Side-chain swaps in a minibinder against heat shock protein 15

The target was heat shock protein 15 from Bacteroidota, or possibly one domain of it: MRLDKFLWSVRLFKTRSIATDECKKSRVKVNGLIAKPSKEINNSDIIEIKYHLYTKTIRIIAIPTQRISAKLVNDFILDITPVEEYAKLDMIRENTSTYKPKWKGRPTKKDRRNIDEFFTNLPKN

The starting design was a minibinder of 65 residues with two helices: SEEEDEKELRRAKEMFNLLMYMIEVEAEEEEESEIVIEDEYNEYIINFFEYSERLRERLRRLRSQ

Modelled complex:
């Protein structure tokens, strides 16, 4: 299976296009080497993914045939990320202002579309 | 203009807080950790921090003149 398809299938990226782009940006390593989106992955491979300010490290347990549900993700990957990386996430959350929405219900489909539209269309310059 | 960049930075922060709220709700609905749900949206999070940093940098330049 291609690296980009695998990353999307195990829910490490929302879409295949995002997974492909992150590989092209040299943000993904396989067994310590920056990998192209087309890299063939194998069981027991170690994947490092550079997110914002932290790097996730996983080991492949199994290769799915299709995108899996969130409940099943841990059947296919083992998270071996160092604890200090997760501490960086806590620091990021502390530096972001908290906002309690005025809404008393769960986000609507319109809210989710507005989020997708906003973050997909951000200027890249 | 400086006022437009300030308004856009506020708007970006508001949208980011809404994203984080949505992630909390999805994690609760799926009975899964926020980190697992958050990983799906990491591209949005990266784009936010890059965009907000560009806006902050522009504002710093304008205010130092």
């Amino acid at each position: 299976m291609r690296l980009d398809k695998f990353l999307w299938s195990v829910r490490l990226f929302k879409t295949r296009s995002i997974a492909t782009d992150e590989c092209k940006k040299s943000r993904v390593k396989v067994n310590g080497l920056i990998a192209k989106p087309s890299k063939e992955i194998n069981n027991s491979d170690i994947i490092e993914i550079k997110y914002h300010l932290y790097t996730k490290t996983i080991r492949i347990i199994a290769i799915p045939t299709q995108r899996i549900s969130a409940k099943l993700v841990n059947d296919f990957i083992l998270d071996i990320t160092p604890v200090e990386e997760y501490a960086k996430l806590d620091m990021i959350r502390e530096n972001t202002s908290t906002y309690k929405p005025k809404w008393k219900g769960r986000p609507t489909k319109k809210d989710r579309r507005n989020i997708d539209e906003f973050f997909t269309n951000l200027p890249k310059n | 203009s400086e006022e437009e960049d300030e308004k856009e930075l506020r708007r970006a922060k508001e949208m980011f807080n809404l994203l984080m709220y949505m992630i909390e709700v999805e994690a609760e609905e799926e009975e899964e950790s926020e980190i697992v749900i958050e990983d799906e949206y990491n591209e949005y999070i990266i784009n936010f921090f890059e965009y907000s940093e560009r806006l902050r940098e522009r504002l710093r330049r304008l205010r130092s003149q």

The site on the target combined helices and loops. The helices supplied nonpolar side chains such as Ile92, Ile115, Phe118 and Phe119, interspersed with the charges of Arg93, Arg112 and Asp116. The loops included the stretches from Tyr51 to Tyr54 and from Tyr99 to Pro107.

All structures and outcomes here were computed rather than measured, and real binding may differ. Each mutant was made from the best design so far, the incumbent, and compared with it. The starting design could not be placed reliably on the target, so none of its residues had known contacts.

The first mutant carried Arg11Phe, which exchanged a positive charge in binder helix 1 for an aromatic ring. After this swap, the predicted affinity was about the same. The new ring lay against target Phe118, a chemically reasonable pairing that apparently added too little to matter, and the swap was not kept.

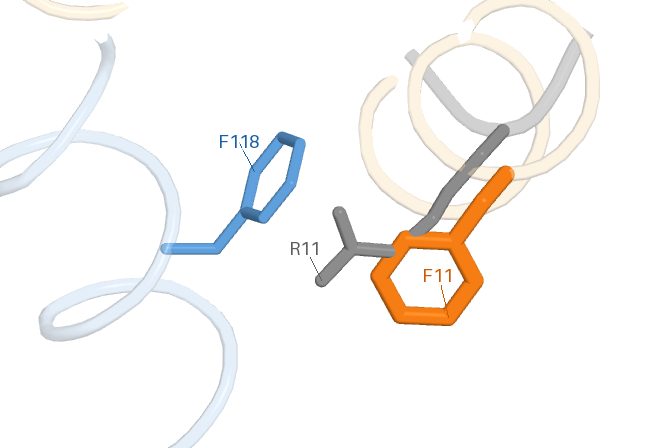
Arg11Phe beside target Phe118, with the old side chain in gray, the new one in orange and the target in blue. Each close-up shows one of several predicted models, with close polar atoms joined by dashes; a bond that most other predictions lack is treated as absent in the text.

Leu18Arg/Leu19Pro/Phe48Leu altered two neighboring leucines in helix 1 and a phenylalanine in helix 2. For this mutant, modelled binding deteriorated, and no dependable pose emerged. Proline lacks the backbone NH that a helix needs for hydrogen bonding, which made it a suspect, but the added charge and the lost ring could also have contributed.

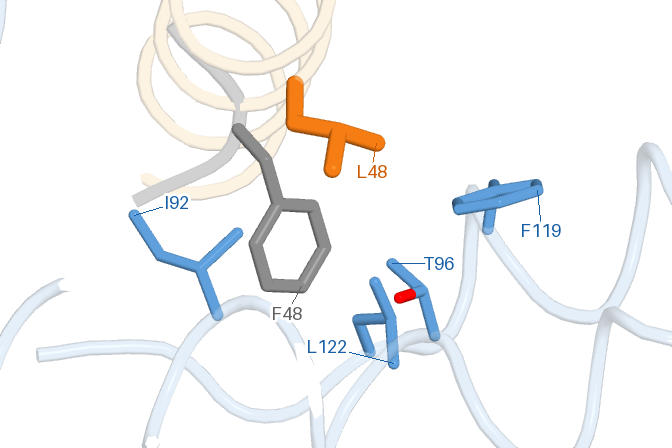
Phe48Leu with target Ile92, Thr96, Phe119 and Leu122.

Arg11Lys/Leu19Gln/Glu40His kept the charge at position 11, made position 19 polar and removed an acid from helix 2. The complex was predicted to be looser than with the incumbent, and its geometry remained uncertain. Both mutants lacking binder Leu19 had now fared poorly, hinting that a nonpolar side chain belonged there, although neither isolated that swap.

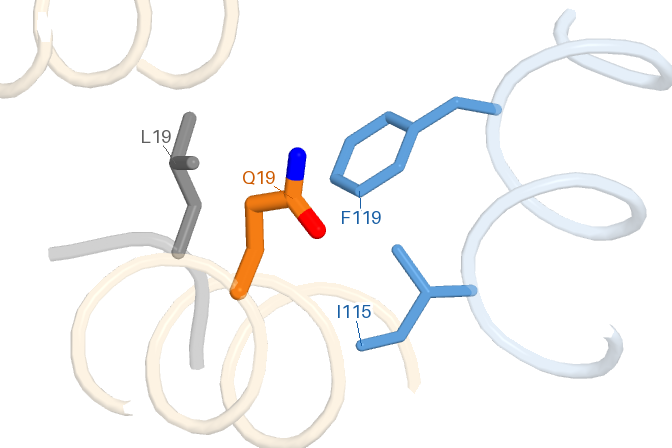
Leu19Gln with target Ile115 and Phe119.

Glu34Ala/Asn42Asp/Tyr51Pro fell entirely within binder helix 2. With these swaps, the complex was expected to form less readily. There were no trustworthy contacts to explain why, though proline in place of the binder's Tyr51 may have distorted the helix.

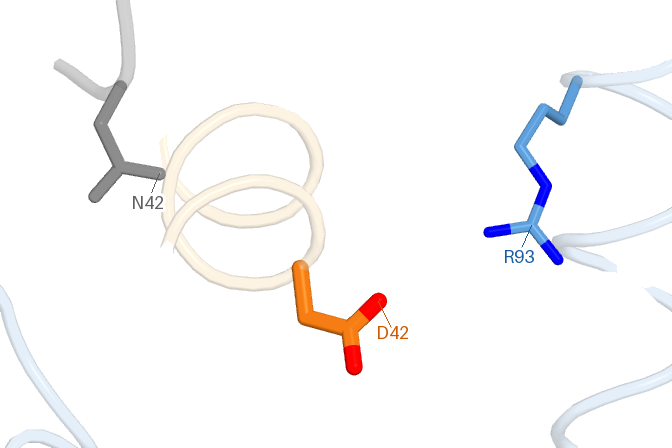
Asn42Asp with target Arg93, the old binder overlaid on the new pose.

Val25Lys/Ile35Thr/Asn42Asp made one nonpolar position in each helix more polar and again put an acid at position 42. Its computed binding was judged worse than the incumbent's, and the binder still had no clear placement. Less nonpolar surface to bury was one possible cause, but the aspartate shared with the previous mutant was another.

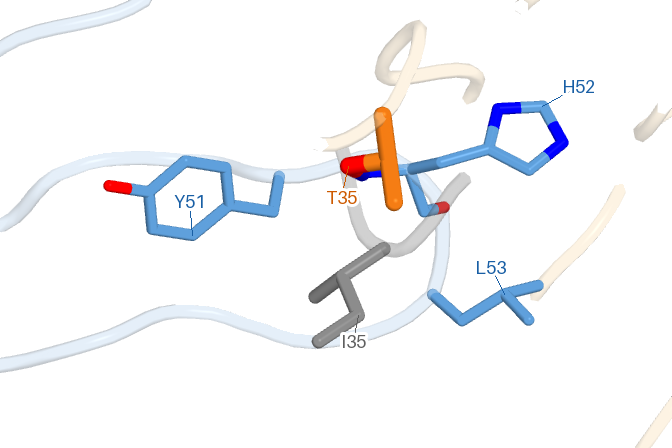
Ile35Thr with target Tyr51, His52 and Leu53, the old binder overlaid on the new pose.

Glu40Lys reversed a single charge in helix 2. After the swap, the predicted affinity was essentially unchanged, so the starting design stayed. Lys40 formed a salt bridge with target Asp116. Ion pairs often return little more than it costs to strip water from their charges, which may be why this one brought no clear gain.

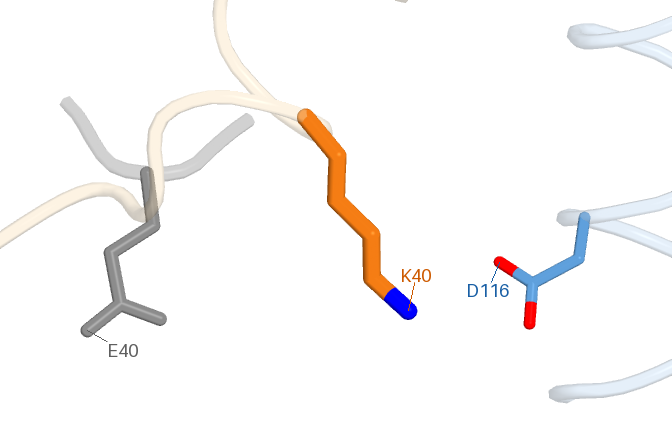
Glu40Lys with target Asp116, the old binder overlaid on the new pose.

Met15Lys replaced a flexible nonpolar side chain in helix 1 with a charged one of similar length. For this mutant, binding was predicted to weaken. No reliable pose was available, but the swap stood alone, so the loss could be assigned to position 15. A plausible inference was that this position needed to be buried, which lysine tolerates poorly.

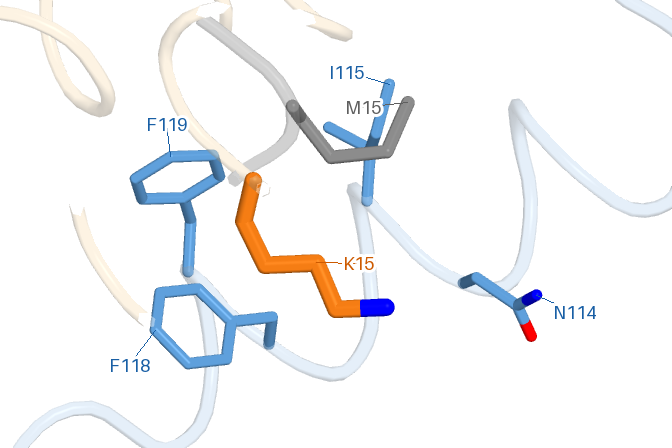
Met15Lys with target Asn114, Ile115, Phe118 and Phe119.

Asp39Glu lengthened an acidic side chain in helix 2 by one methylene group. The modelled complex was tighter than with the starting design, and this mutant became the incumbent. The binder now had a defined pose, with Glu39 resting against target Tyr51. Since the charge was unchanged, the benefit probably came from longer reach, from glutamate's greater preference for helices, or from both.

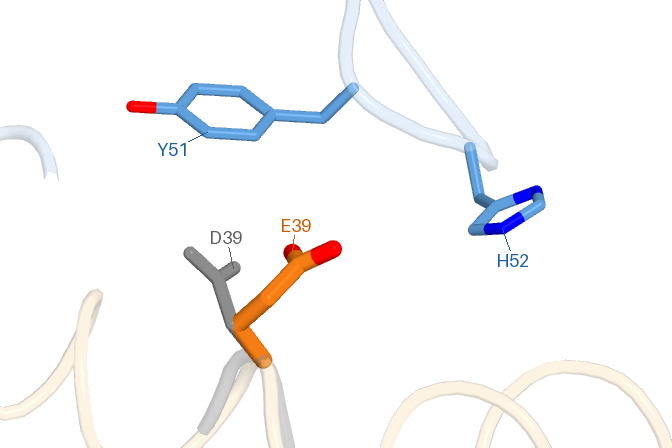
Asp39Glu with target Tyr51 and His52, the old binder overlaid on the new pose.

Asn17Ser/Tyr21Asn/Ile35Phe was built on that background. In helix 1, Asn17 had touched target Tyr99, and Tyr21 had lain against target Pro101, Trp103 and Pro107. In helix 2, Ile35 had met target Tyr51 and Lys56. With these swaps, the complex was expected to form less readily, and the pose became uncertain. Aromatic rings stack well on proline and tryptophan, so losing Tyr21 was a credible cause, though it could not be separated from the other changes.

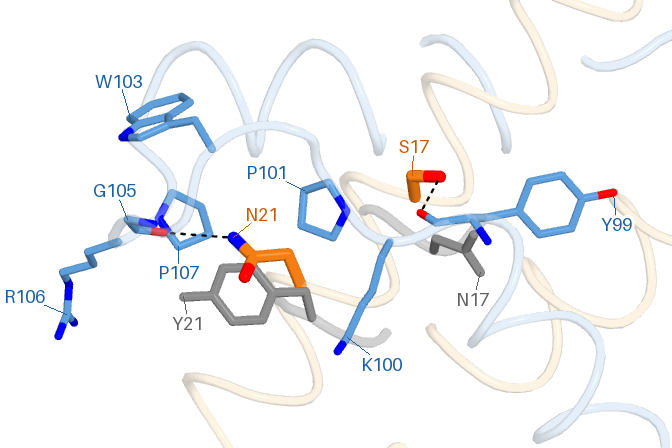
Tyr21Asn and Asn17Ser with the target loop that includes Tyr99, Pro101, Trp103 and Pro107.

Phe48Tyr added a hydroxyl to a helix 2 ring that had leaned on target Phe119. Against the incumbent, its predicted binding was judged worse, and the binder could no longer be placed with confidence. The hydroxyl may have entered nonpolar surroundings with no hydrogen-bond partner. Leucine here had also been part of a losing mutant, consistent with a preference for a plain aromatic ring.

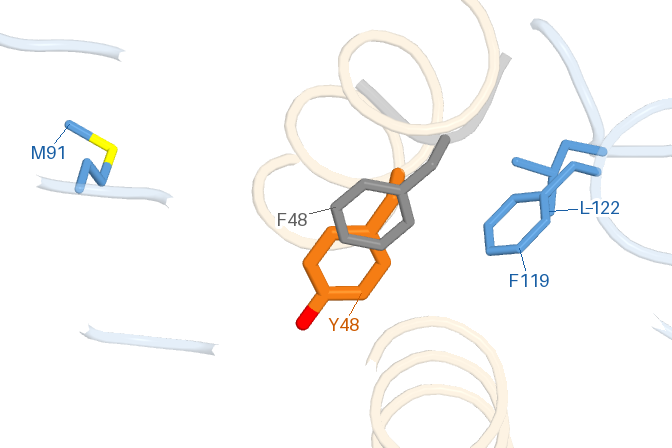
Phe48Tyr with target Met91, Phe119 and Leu122.

Glu14Pro changed a helix 1 residue that had made no lasting contact with the target. After the swap, the predicted affinity was far lower, with no settled pose. The likely damage was to the binder's own shape, since a proline here could kink the helix just ahead of residues that faced the target.

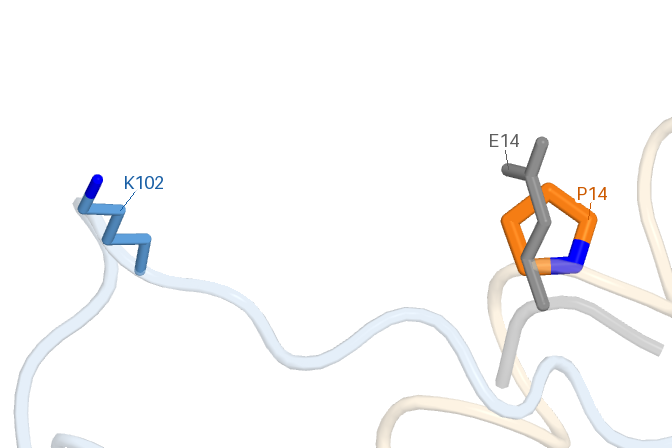
Glu14Pro with target Lys102.

Phe16His/Asn17Tyr/Asn42Ser involved both helices. Phe16 had sat against target Ile92 and Phe119, Asn17 had touched target Tyr99, and Asn42 had contacted and hydrogen-bonded to target His52. For this mutant, modelled binding deteriorated sharply, and the interface lost definition. Histidine may have been too polar for its neighbors, tyrosine too bulky, or serine too short to keep the hydrogen bond, but their shares were unknown.

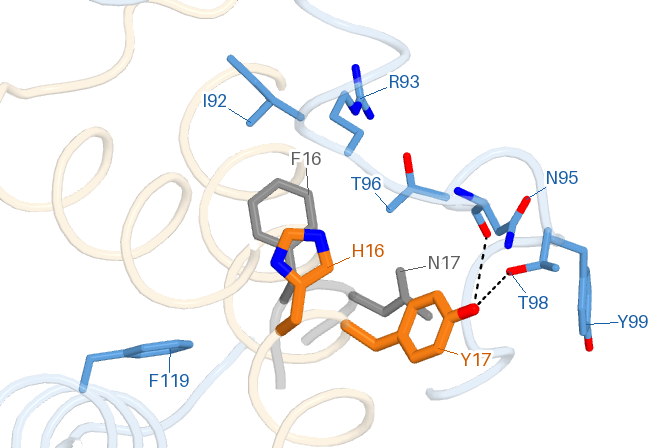
Asn17Tyr and Phe16His among target residues including Ile92, Asn95, Thr96, Tyr99 and Phe119.

Glu14Asp returned to the helix 1 glutamate that had no regular partner on the target, shortening it while keeping its charge. The complex was predicted to be looser than with the incumbent, and its pose was unreliable. Contacts did not explain this. Aspartate favors helices less than glutamate does, and proline far less, so helix stability would fit both results at this position and their relative sizes.

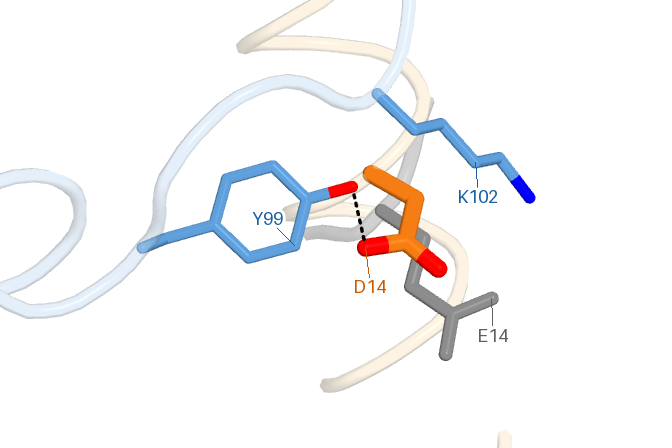
Glu14Asp with target Tyr99 and Lys102.

Asn17Ala/Leu18Trp/Tyr44Lys again altered the neighbor of target Tyr99, along with Leu18, which had touched target Trp103, Asp111 and Ile115. Tyr44 in helix 2 had covered target Ile115, Asp116 and Phe119 and hydrogen-bonded to the aspartate. With these swaps, the complex was expected to form about as readily, and the incumbent stayed.

Ala17 only grazed target Thr96 and Pro101, while Trp18 lay against target Pro101, Trp103 and Ile115. Lys44 touched target Phe119 and formed a salt bridge with Asp116. Elsewhere, binder Glu39 gained a hydrogen bond to target His52, but Met22 lost target Pro107 and Glu26 lost its salt bridge to target Arg112. The gains and losses may simply have cancelled.

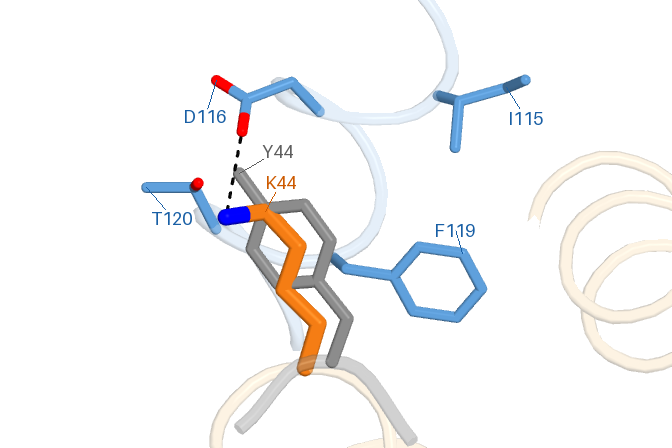
Tyr44Lys with target Ile115, Asp116, Phe119 and Thr120.

Arg11Glu/Lys13Gln/Glu38Met replaced three charged binder residues. Arg11 had rested on target Phe118, whereas Lys13 in helix 1 and Glu38 in helix 2 had no consistent target contacts. Its computed binding was judged far better, and it became the incumbent, with Asp39Glu retained.

Met38 settled against target Leu53, Ile92 and Arg93. Gln13 hydrogen-bonded to both the backbone and the side chain of target Asn95, and Glu11 only brushed Phe118. Other contacts shifted too: binder Met20 met target Arg93, Glu34 formed a salt bridge with that arginine, and Ile35 reached target Tyr86. Binder Glu32 gave up salt bridges with the target's own Arg11 and Arg67, and Ser33 lost a hydrogen bond to the backbone of target Arg11. The gain plausibly came from giving two idle positions chemistry suited to their surroundings, a pliable nonpolar chain at 38 and a neutral amide at 13, but no single swap could be credited.

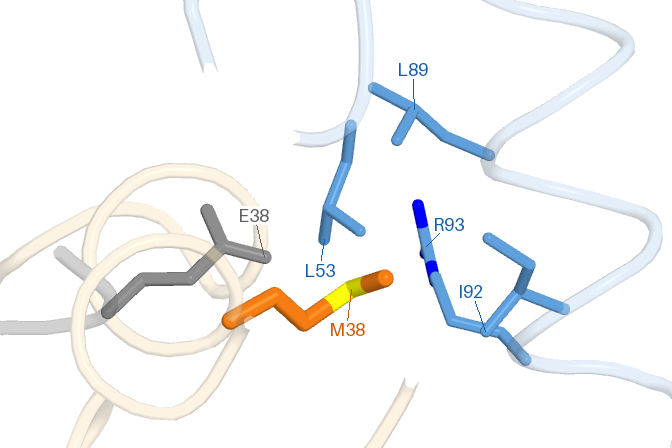
Glu38Met with target Leu53, Leu89, Ile92 and Arg93.

Val25Tyr enlarged a helix 1 residue that had touched target Arg106 and Pro107. After the swap, the predicted affinity was about the same, and valine was retained. Tyr25 kept both partners and added target Gly105, while binder Asn17 reached target Trp103 and Tyr21 reached target Lys104. Extra contact along this loop seemed to be worth little, perhaps because it remained partly exposed to water.

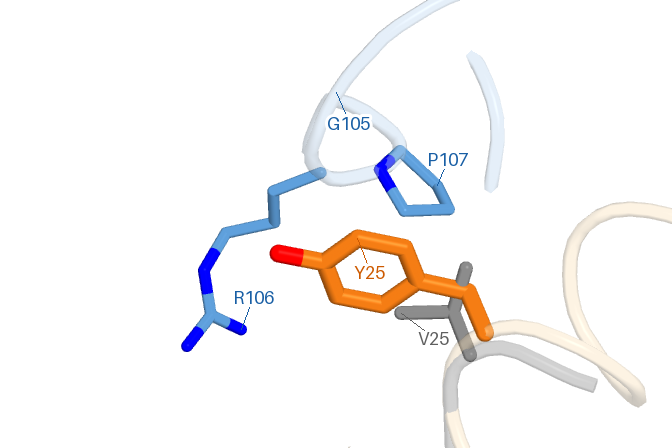
Val25Tyr with target Gly105, Arg106 and Pro107.

Tyr44Lys then appeared alone, removing the ring that had lain across target Ile115, Asp116 and Phe119, together with its hydrogen bond to Asp116. The modelled complex was looser than with the incumbent. Lys44 touched the same residues and made a salt bridge with Asp116, but binder Val25 lost target Arg106 and Glu39 no longer pressed against target Leu53. A slender lysine probably covered the nonpolar patch less well than a ring. In the earlier mutant where this swap cost nothing overall, the companion swaps or the different background may have hidden the penalty.

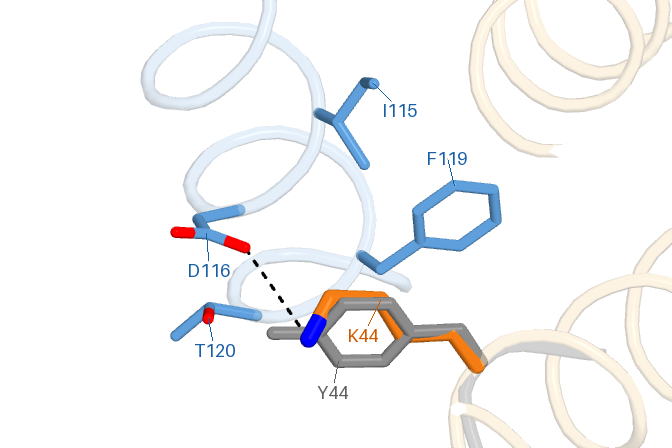
Tyr44Lys beside target Ile115, Asp116, Phe119 and Thr120.

Ile35Pro/Tyr44Lys/Leu62Ala combined that swap with two others in helix 2. Ile35 had nestled among target Tyr54, Tyr86 and Leu89, and Leu62 had no persistent target contact. For this mutant, predicted binding deteriorated greatly, and no dependable pose remained. Proline may have both disturbed the helix and removed a nonpolar anchor, adding to the cost of Lys44, although a role for Ala62 could not be excluded.

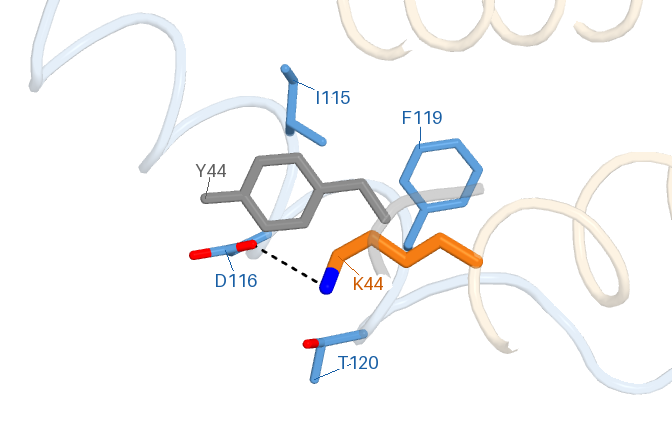
Tyr44Lys shown with target Ile115, Asp116, Phe119 and Thr120.

The best design overall was Arg11Glu/Lys13Gln/Glu38Met/Asp39Glu, which had a confidently modelled interface and far better predicted binding than the start: SEEEDEKELREAQEMFNLLMYMIEVEAEEEEESEIVIMEEYNEYIINFFEYSERLRERLRRLRSQ

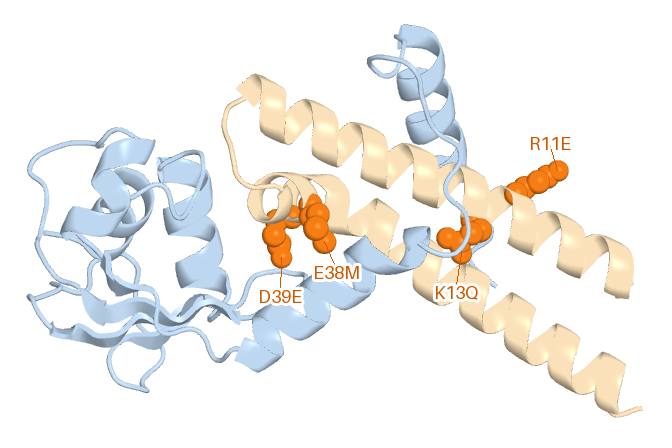
The whole final complex, with the target in pale blue, the binder in pale orange and the side chains that differ from the start as orange spheres.

For this target, the predictions favored a nonpolar face spread over two intact helices. Binder Met15, Phe16, Leu18, Leu19, Tyr44 and Phe48 covered the target patch around Ile115 and Phe119, and single swaps supported methionine over lysine at 15, tyrosine over lysine at 44 and phenylalanine over tyrosine at 48. Binder Ile35, Met38 and Ile45 supplied nonpolar side chains to the region around target Leu53, Leu89 and Ile92, while the ring of Tyr21 met target Trp103 and Pro107.

Around that face, the favored design had polar side chains long enough to reach their partners. Glutamate at 39, preferred to aspartate, hydrogen-bonded to the target loop at His52 and Leu53, and glutamine at 13 paired with target Asn95. Binder glutamates at 26, 29 and 34 met target Arg112, Arg106 and Arg93, respectively. The predictions argued against proline in either helix, aspartate in place of helical glutamate, and new charges or hydroxyls in the nonpolar face. An added salt bridge or a larger ring was not enough by itself to improve predicted binding.